# Mutating a nanobody against a teleost CARD protein

The target is a CARD domain-containing protein from Teleostei.

Target sequence: MSDISESIKDAVISVLPSVPEETLTLLVETILHQGVESKDDLQYIREQEIAEVIRPIQCRKLLNAWK

Starting nanobody, numbered sequentially along the chain: QVQLVESGGGLVQAGGSLRLSCAASGRDSNVVGMGWFRQAQGKEREFVATISLSLGSTYYTNSVKGRFTISRDDATNTVYLQMNSLKPEDTAIYYCAARVVGRANTIRKESAYLYWGQGTQVTVSS

Predicted complex (target, then binder):
């Protein structure tokens, strides 16, 4: 598991601590696919890019935390 | 485009073991996972196991937990299914499949998988 993968996992869990493991895997895969190379890149993720994986409120919580 | 070729199927007695291989060739940057499905005669194809290529996380259907292990070798772009303690109910055609990002919101359904192999027969005799 890469450093960036683990960093993204931590950034998700800090906002959504109860997210199921399968959902976390899908979410991290999706975020990595967008080309995220550091935690700072998370501020550029848009709701439409993660909407398939998680519910709208979860999307908004993540995106607000990552601004 | 990705092509998948399974191998390692065959006839084995109950309690025995087999190791299936799935060699992947070609490229698709959207591929994020590899998995195995199986289809017994007269039944719908069902999920067996999957592995995330970037995270290494593995997931199994309940009936194979503790008996089957999915793994991969990055150097050869090959995914394996080690099947131990085989039972007659494991008899099926086993399909390798490649999962792509954004196709579905689950790792367990066929709809998440874009590329499929031709299948390899596993027959477990009593």
């Amino acid at each position: 598991m890469s450093d960036i993968s683990e960093s993204i996992k931590d950034a998700v869990i800090s906002v959504l601590p109860s997210v199921p493991e399968e959902t976390l895997t899908l979410l991290v895969e999706t975020i990595l696919h967008q080309g995220v190379e550091s935690k700072d890149d998370l501020q550029y993720i848009r709701e439409q890019e993660i909407a398939e994986v998680i519910r709208p409120i979860q999307c908004r919580k993540l995106l607000n935390a990552w601004k | 485009q990705v092509q998948l070729v399974e191998s390692g199927g065959g006839l084995v007695q109950a309690g025995g073991s087999l190791r299936l291989s799935c060699a992947a060739s070609g490229r698709d940057s959207n591929v994020v996972g590899m998995g195995w499905f199986r289809q017994a005669q007269g039944k719908e194809r069902e999920f067996v196991a999957t592995i995330s290529l970037s995270l290494g996380s593995t997931y199994y259907t309940n009936s194979v937990k503790g008996r089957f292990t999915i793994s991969r070798d990055d150097a050869t772009n090959t995914v394996y299914l080690q099947m131990n303690s085989l039972k007659p109910e494991d008899t099926a055609i086993y399909y390798c499949a490649a999962r792509v990002v954004g196709r579905a919101n689950t790792i367990r359904k066929e709809s998440a998988y874009l590329y499929w192999g031709q299948g390899t027969q596993v027959t477990v005799s009593s």

All structures and outcomes here are computed predictions, and none has been tested in the laboratory.

## The three binding loops

What happens with S29->A/G102->I, in the binder's CDR1 and CDR3?

The pair is predicted to destabilize the complex greatly, so the starting design remains the reference, the best design so far. Binder S29 only grazes target H33, and G102 grazes target E52, yet the mutant cannot be placed reliably on the target. Isoleucine may restrict a loop that needs a small residue, but the two mutations cannot be judged separately.

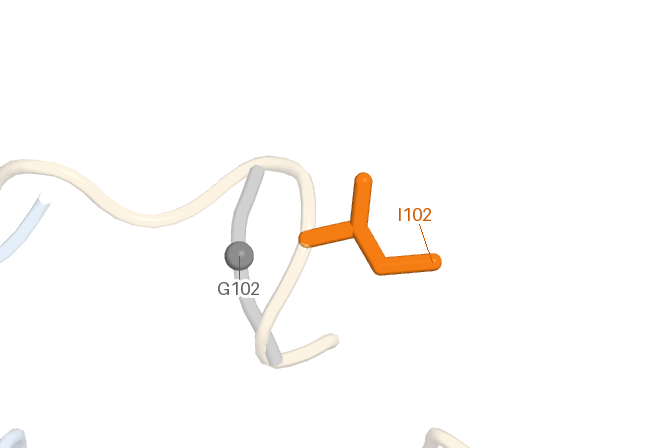
G102->I is overlaid on the reference pose, with the old residue gray and the new one orange; target residues, blue in close-ups, are too distant to appear. In every panel, a dashed line is a polar contact in that particular model; the discussion ignores those that don't recur across predictions.

What does Y59->F in CDR2 do?

It is predicted to stabilize the complex, and this design becomes the reference. Tyrosine lies against target E21, E22 and T25 and hydrogen bonds to T25. Phenylalanine gives up that bond but keeps the packing. This suggests that the ring is the useful part, and that the hydroxyl may not repay the cost of taking it out of water.

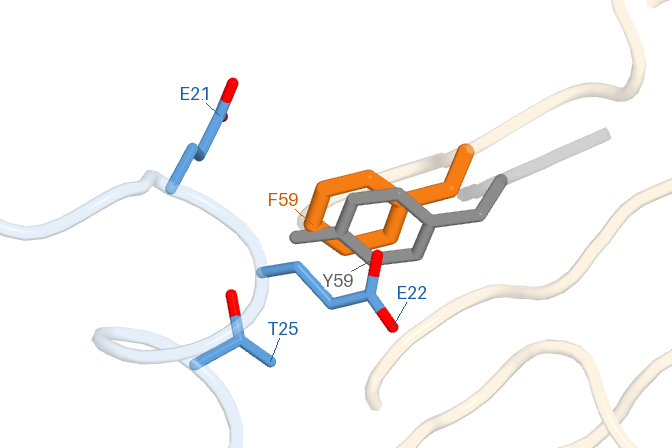
Y59->F is shown beside target E21, E22 and T25.

How does V32->Y/S54->N, spanning CDR1 and CDR2, fare?

These mutations are predicted to destabilize the complex severely and are dropped. In the reference, binder V32 rests on target E29, while S54 skims target S2, S5, E29 and L32. The mutant has no dependable binding pose. Both side chains grow, so crowding near target E29 is plausible, and either could be responsible.

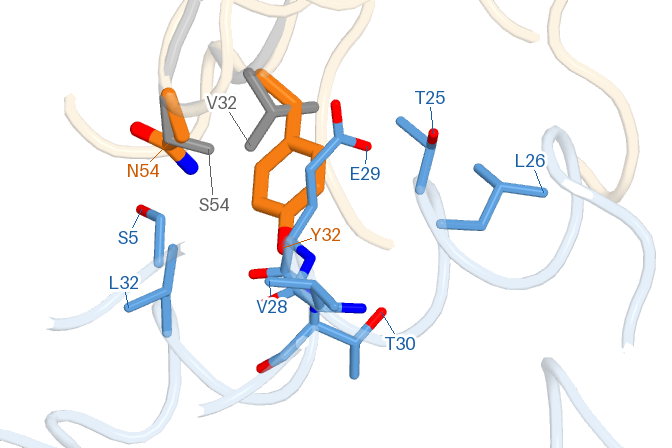
V32->Y/S54->N is overlaid on the reference pose, with target S5, T25, L26, V28, E29, T30 and L32.

What about F59->Q/V101->I, in CDR2 and CDR3?

Predicted stability is about unchanged, and the reference stays. Glutamine keeps contact with target E22 but loses the ring's packing against E21 and T25. Isoleucine keeps valine's contacts with target T30 and H33 and also reaches E29. Elsewhere, binder N105 gains a hydrogen bond to the backbone of target E52, and binder R108 loses its salt bridge to target E22. Gains and losses may be cancelling.

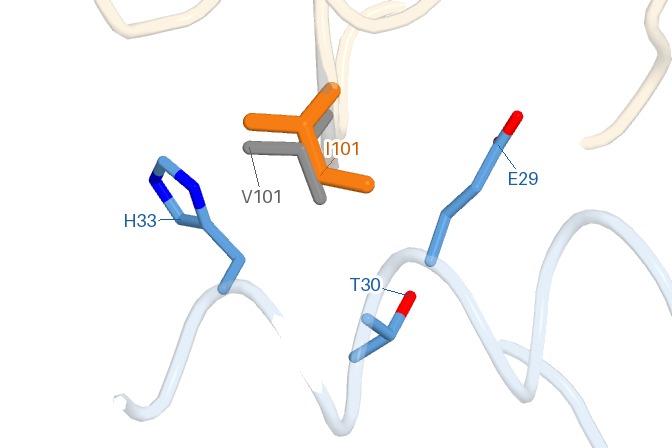
V101->I is shown with target E29, T30 and H33.

## CDR2 along the target helix

How does F59->I compare with the reference?

It is predicted to destabilize the complex, so F59 is retained. Where the ring spans target E21, E22 and T25, isoleucine meets only E22, although binder R108 gains packing against that glutamate. Hydrophobicity alone seems insufficient here: a flat ring probably covers the helix surface better than a branched chain.

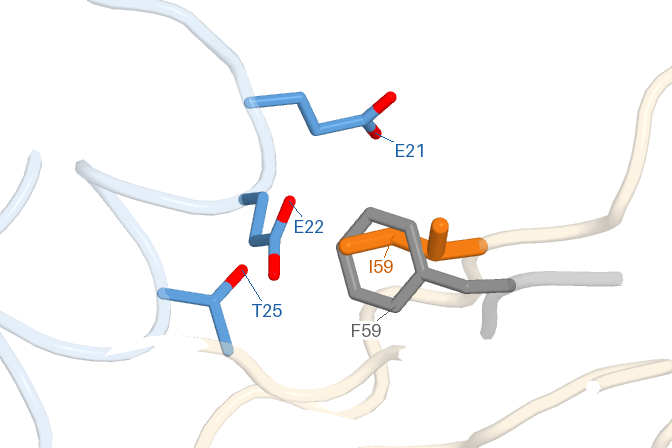
F59->I appears next to target E21, E22 and T25.

What comes of shortening a side chain with L55->V?

The complex is predicted to be about as stable as before, and the reference keeps leucine. Both residues sit against target T25 and V28. This small, partly nonpolar patch appears to accept either length of aliphatic side chain.

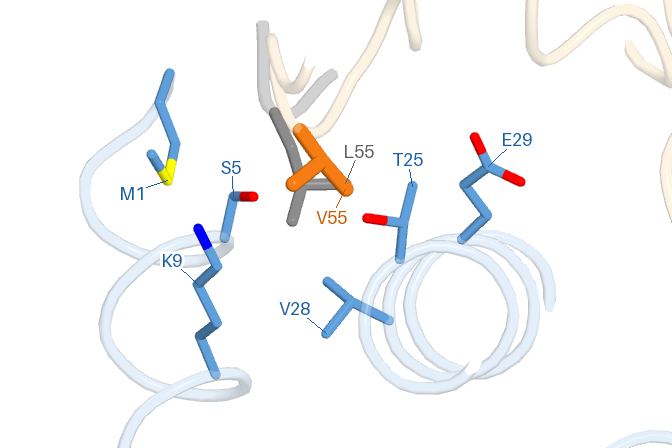
L55->V is drawn among target M1, S5, K9, T25, V28 and E29.

## CDR3 and its surroundings

Does N105->T make a difference?

It leaves predicted stability essentially level and is not carried forward. Asparagine and threonine each make only glancing contact with target L26 and E52. Exchanging small polar residues at the edge of the interface seems to matter little.

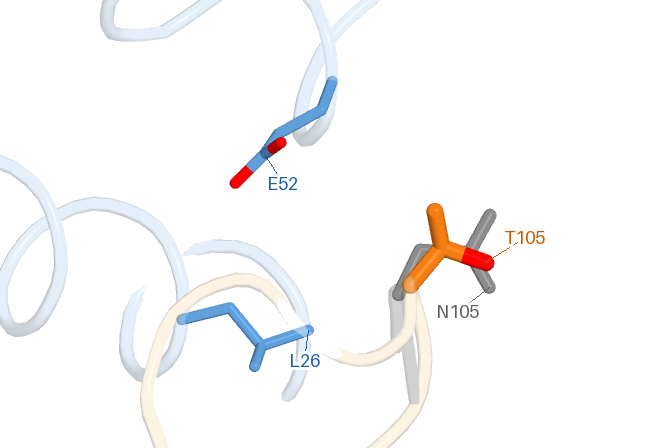
N105->T is shown near target L26 and E52.

What is the effect of G102->S?

Serine is predicted to stabilize the complex and joins F59 in the new reference. Glycine has no consistent target contact in the preceding reference, and serine only brushes target T30, so contacts do little to explain the gain. A small side chain may steady the loop by limiting its backbone freedom. The earlier design with isoleucine here suggests a size limit, though it also carries another mutation.

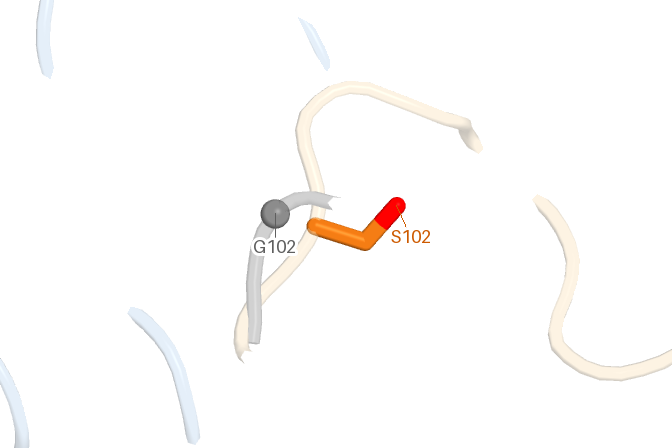
G102->S is shown with no target residue near enough to draw.

How does the complex respond to V101->T?

This mutation is predicted to destabilize it sharply and is discarded. Valine lies against target T30 and H33, whereas the threonine design has no reliable placement. The two residues have nearly the same shape, with a hydroxyl replacing a methyl group. The likely lesson is that this site needs a nonpolar surface.

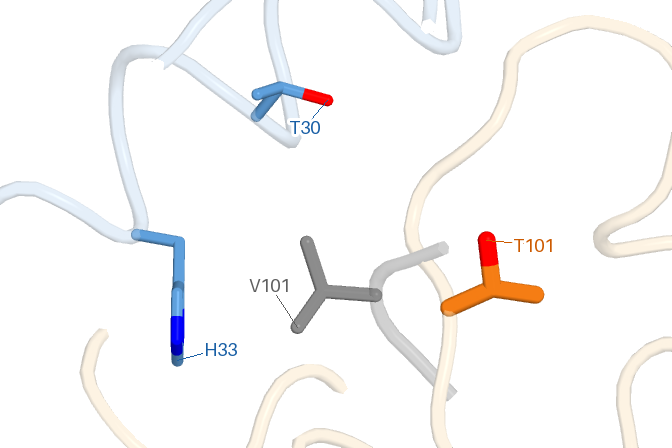
V101->T appears with target T30 and H33.

What follows from S54->A/V101->L, in CDR2 and CDR3?

Together they are predicted to stabilize the complex, and both enter the reference. Leucine retains the packing against target T30 and H33 and extends it to E29. Binder position 54 stays peripheral: serine lightly touches target M1, S5, E29 and L32, and alanine lightly touches M1, S2, S5 and L32. Leucine's wider nonpolar contact is a plausible cause, but neither mutation is tested alone.

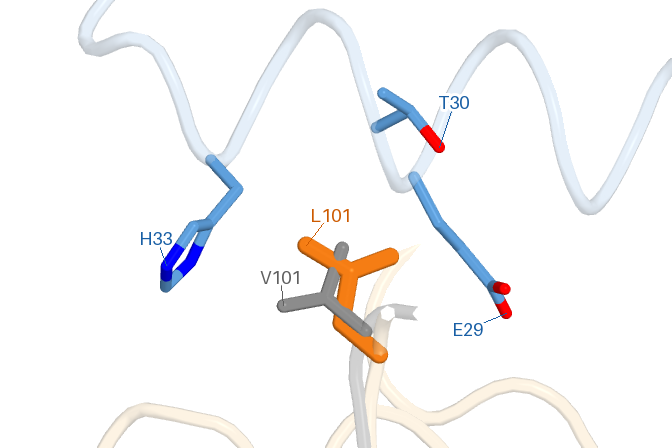
V101->L is shown against target E29, T30 and H33.

What does an aromatic residue do in I107->Y?

It is predicted to destabilize the complex strongly, and I107 stays. Isoleucine nestles against target E22 and L26, and its backbone hydrogen bonds to E22. Tyrosine preserves both interactions with E22 but loses L26, while binder F59 also loses its packing against E22. The larger, more polar ring probably fits this spot poorly and disturbs the packing next to it.

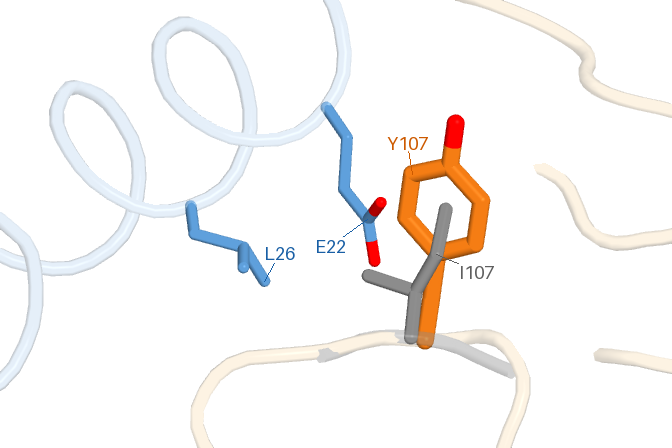
I107->Y is drawn with target E22 and L26.

How does R99->K, an exchange of positive residues, turn out?

Lysine is predicted to destabilize the complex by a wide margin, so the reference keeps arginine. Both form a salt bridge with target E29, and the mutant even adds a hydrogen bond from binder S57 to target E21. The contacts therefore do not explain the loss. Arginine's longer reach and flat guanidinium group may provide a geometry that lysine cannot match.

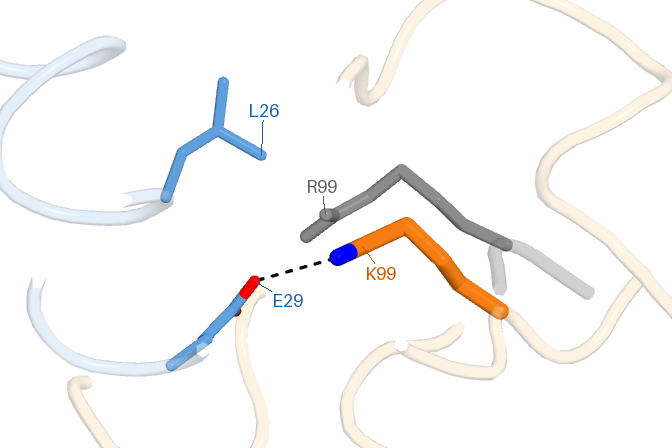
R99->K is shown beside target L26 and E29.

Where does L101->P lead?

It is predicted to destabilize the complex greatly and is set aside. Leucine covers target E29, T30 and H33, but proline reaches only H33. New packing between binder L55 and target S5 evidently does not compensate. Besides offering less surface, proline constrains the backbone and may distort CDR3.

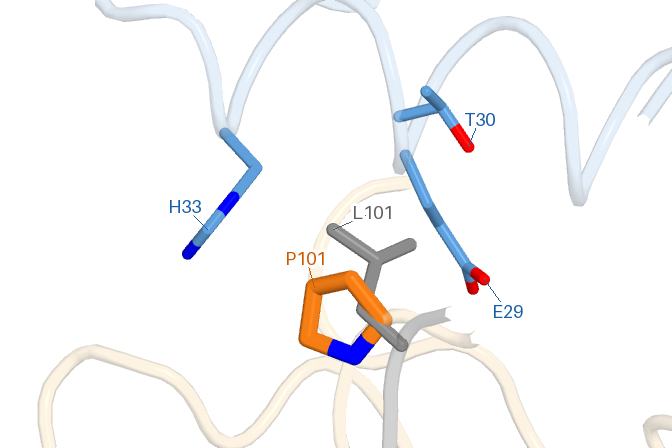
L101->P appears alongside target E29, T30 and H33.

## Polar contacts at the ends of the site

What changes with R108->H in CDR3?

Predicted stability hardly moves, and the reference is unchanged. Arginine forms a salt bridge with target E22, which histidine merely grazes. That bridge seems to contribute little, perhaps because water competes well for charges at the rim of an interface.

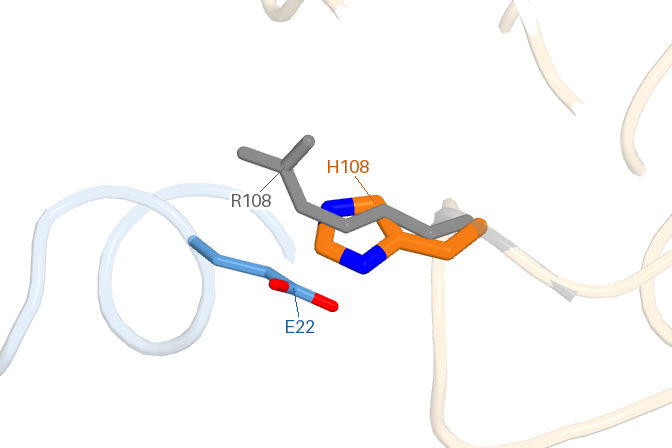
R108->H is shown with target E22.

And N30->L in CDR1?

It is predicted neither to stabilize nor to destabilize the complex appreciably, so N30 remains. Asparagine's hydrogen bond to target H33 gives way to a faint contact from leucine. The bond appears dispensable, and a nonpolar replacement brings no clear benefit.

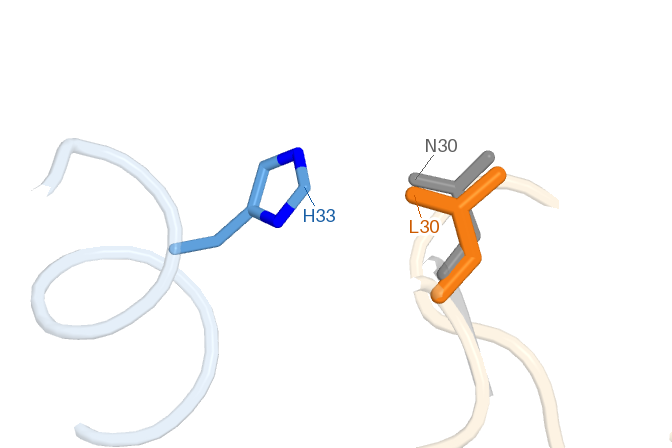
N30->L is drawn next to target H33.

What results from combining N30->Y/R108->K?

The design roughly matches the reference in predicted stability and is not adopted. Tyrosine replaces the hydrogen bond to target H33 with packing, while lysine keeps only marginal contact with target E22 in place of the salt bridge. The effects could offset each other, but the single mutations at these binder positions suggest that both are simply tolerant.

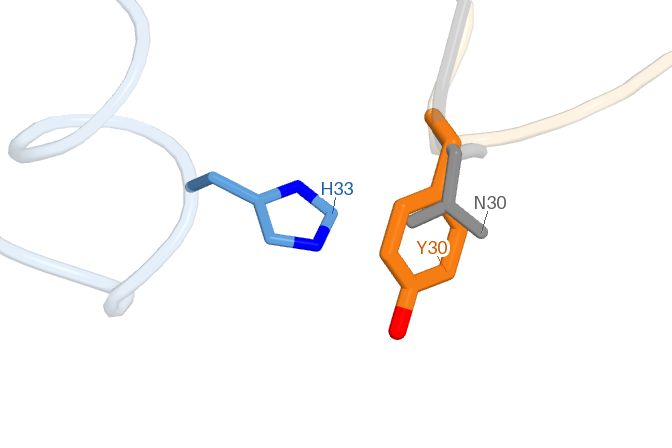
N30->Y is shown beside target H33.

## The whole interface

Which design ranks best overall?

It is the one carrying S54->A/Y59->F/V101->L/G102->S. Its complex is predicted to be far more stable than the starting one, and its interface is modelled with confidence.

Its sequence: QVQLVESGGGLVQAGGSLRLSCAASGRDSNVVGMGWFRQAQGKEREFVATISLALGSTFYTNSVKGRFTISRDDATNTVYLQMNSLKPEDTAIYYCAARVLSRANTIRKESAYLYWGQGTQVTVSS

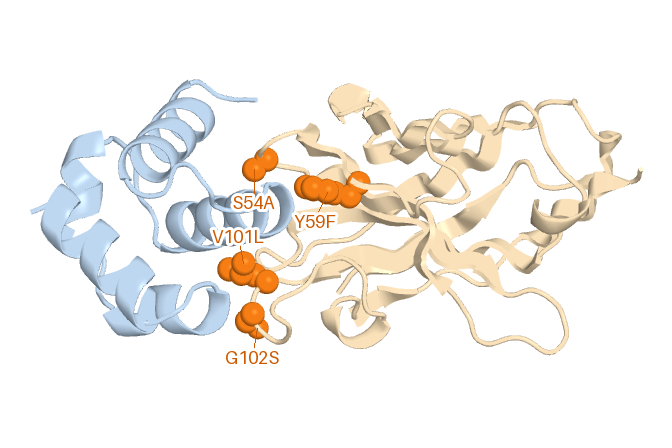
The final complex is shown with the target pale blue, the binder pale orange and the mutated side chains as orange spheres.

What does this target want from a binder?

The predictions favor well-fitted nonpolar side chains along the target's helical face from E21 to H33, despite its many glutamates. On the binder, that means phenylalanine at 59, an aliphatic residue such as leucine at 101, and isoleucine at 107. They also favor arginine at 99 to pair with target E29, which binder V32 and S52 contact through packing and a hydrogen bond, respectively. Small residues suit 102, where serine helps, and probably 54.

Binder positions 30, 55, 105 and 108 tolerate the replacements tried, even where a hydrogen bond or salt bridge disappears. The predictions argue against isoleucine at 59, lysine at 99, threonine or proline at 101, and tyrosine at 107. They also disfavor the pairs S29->A/G102->I and V32->Y/S54->N, each of which adds bulk where the starting nanobody has a small residue.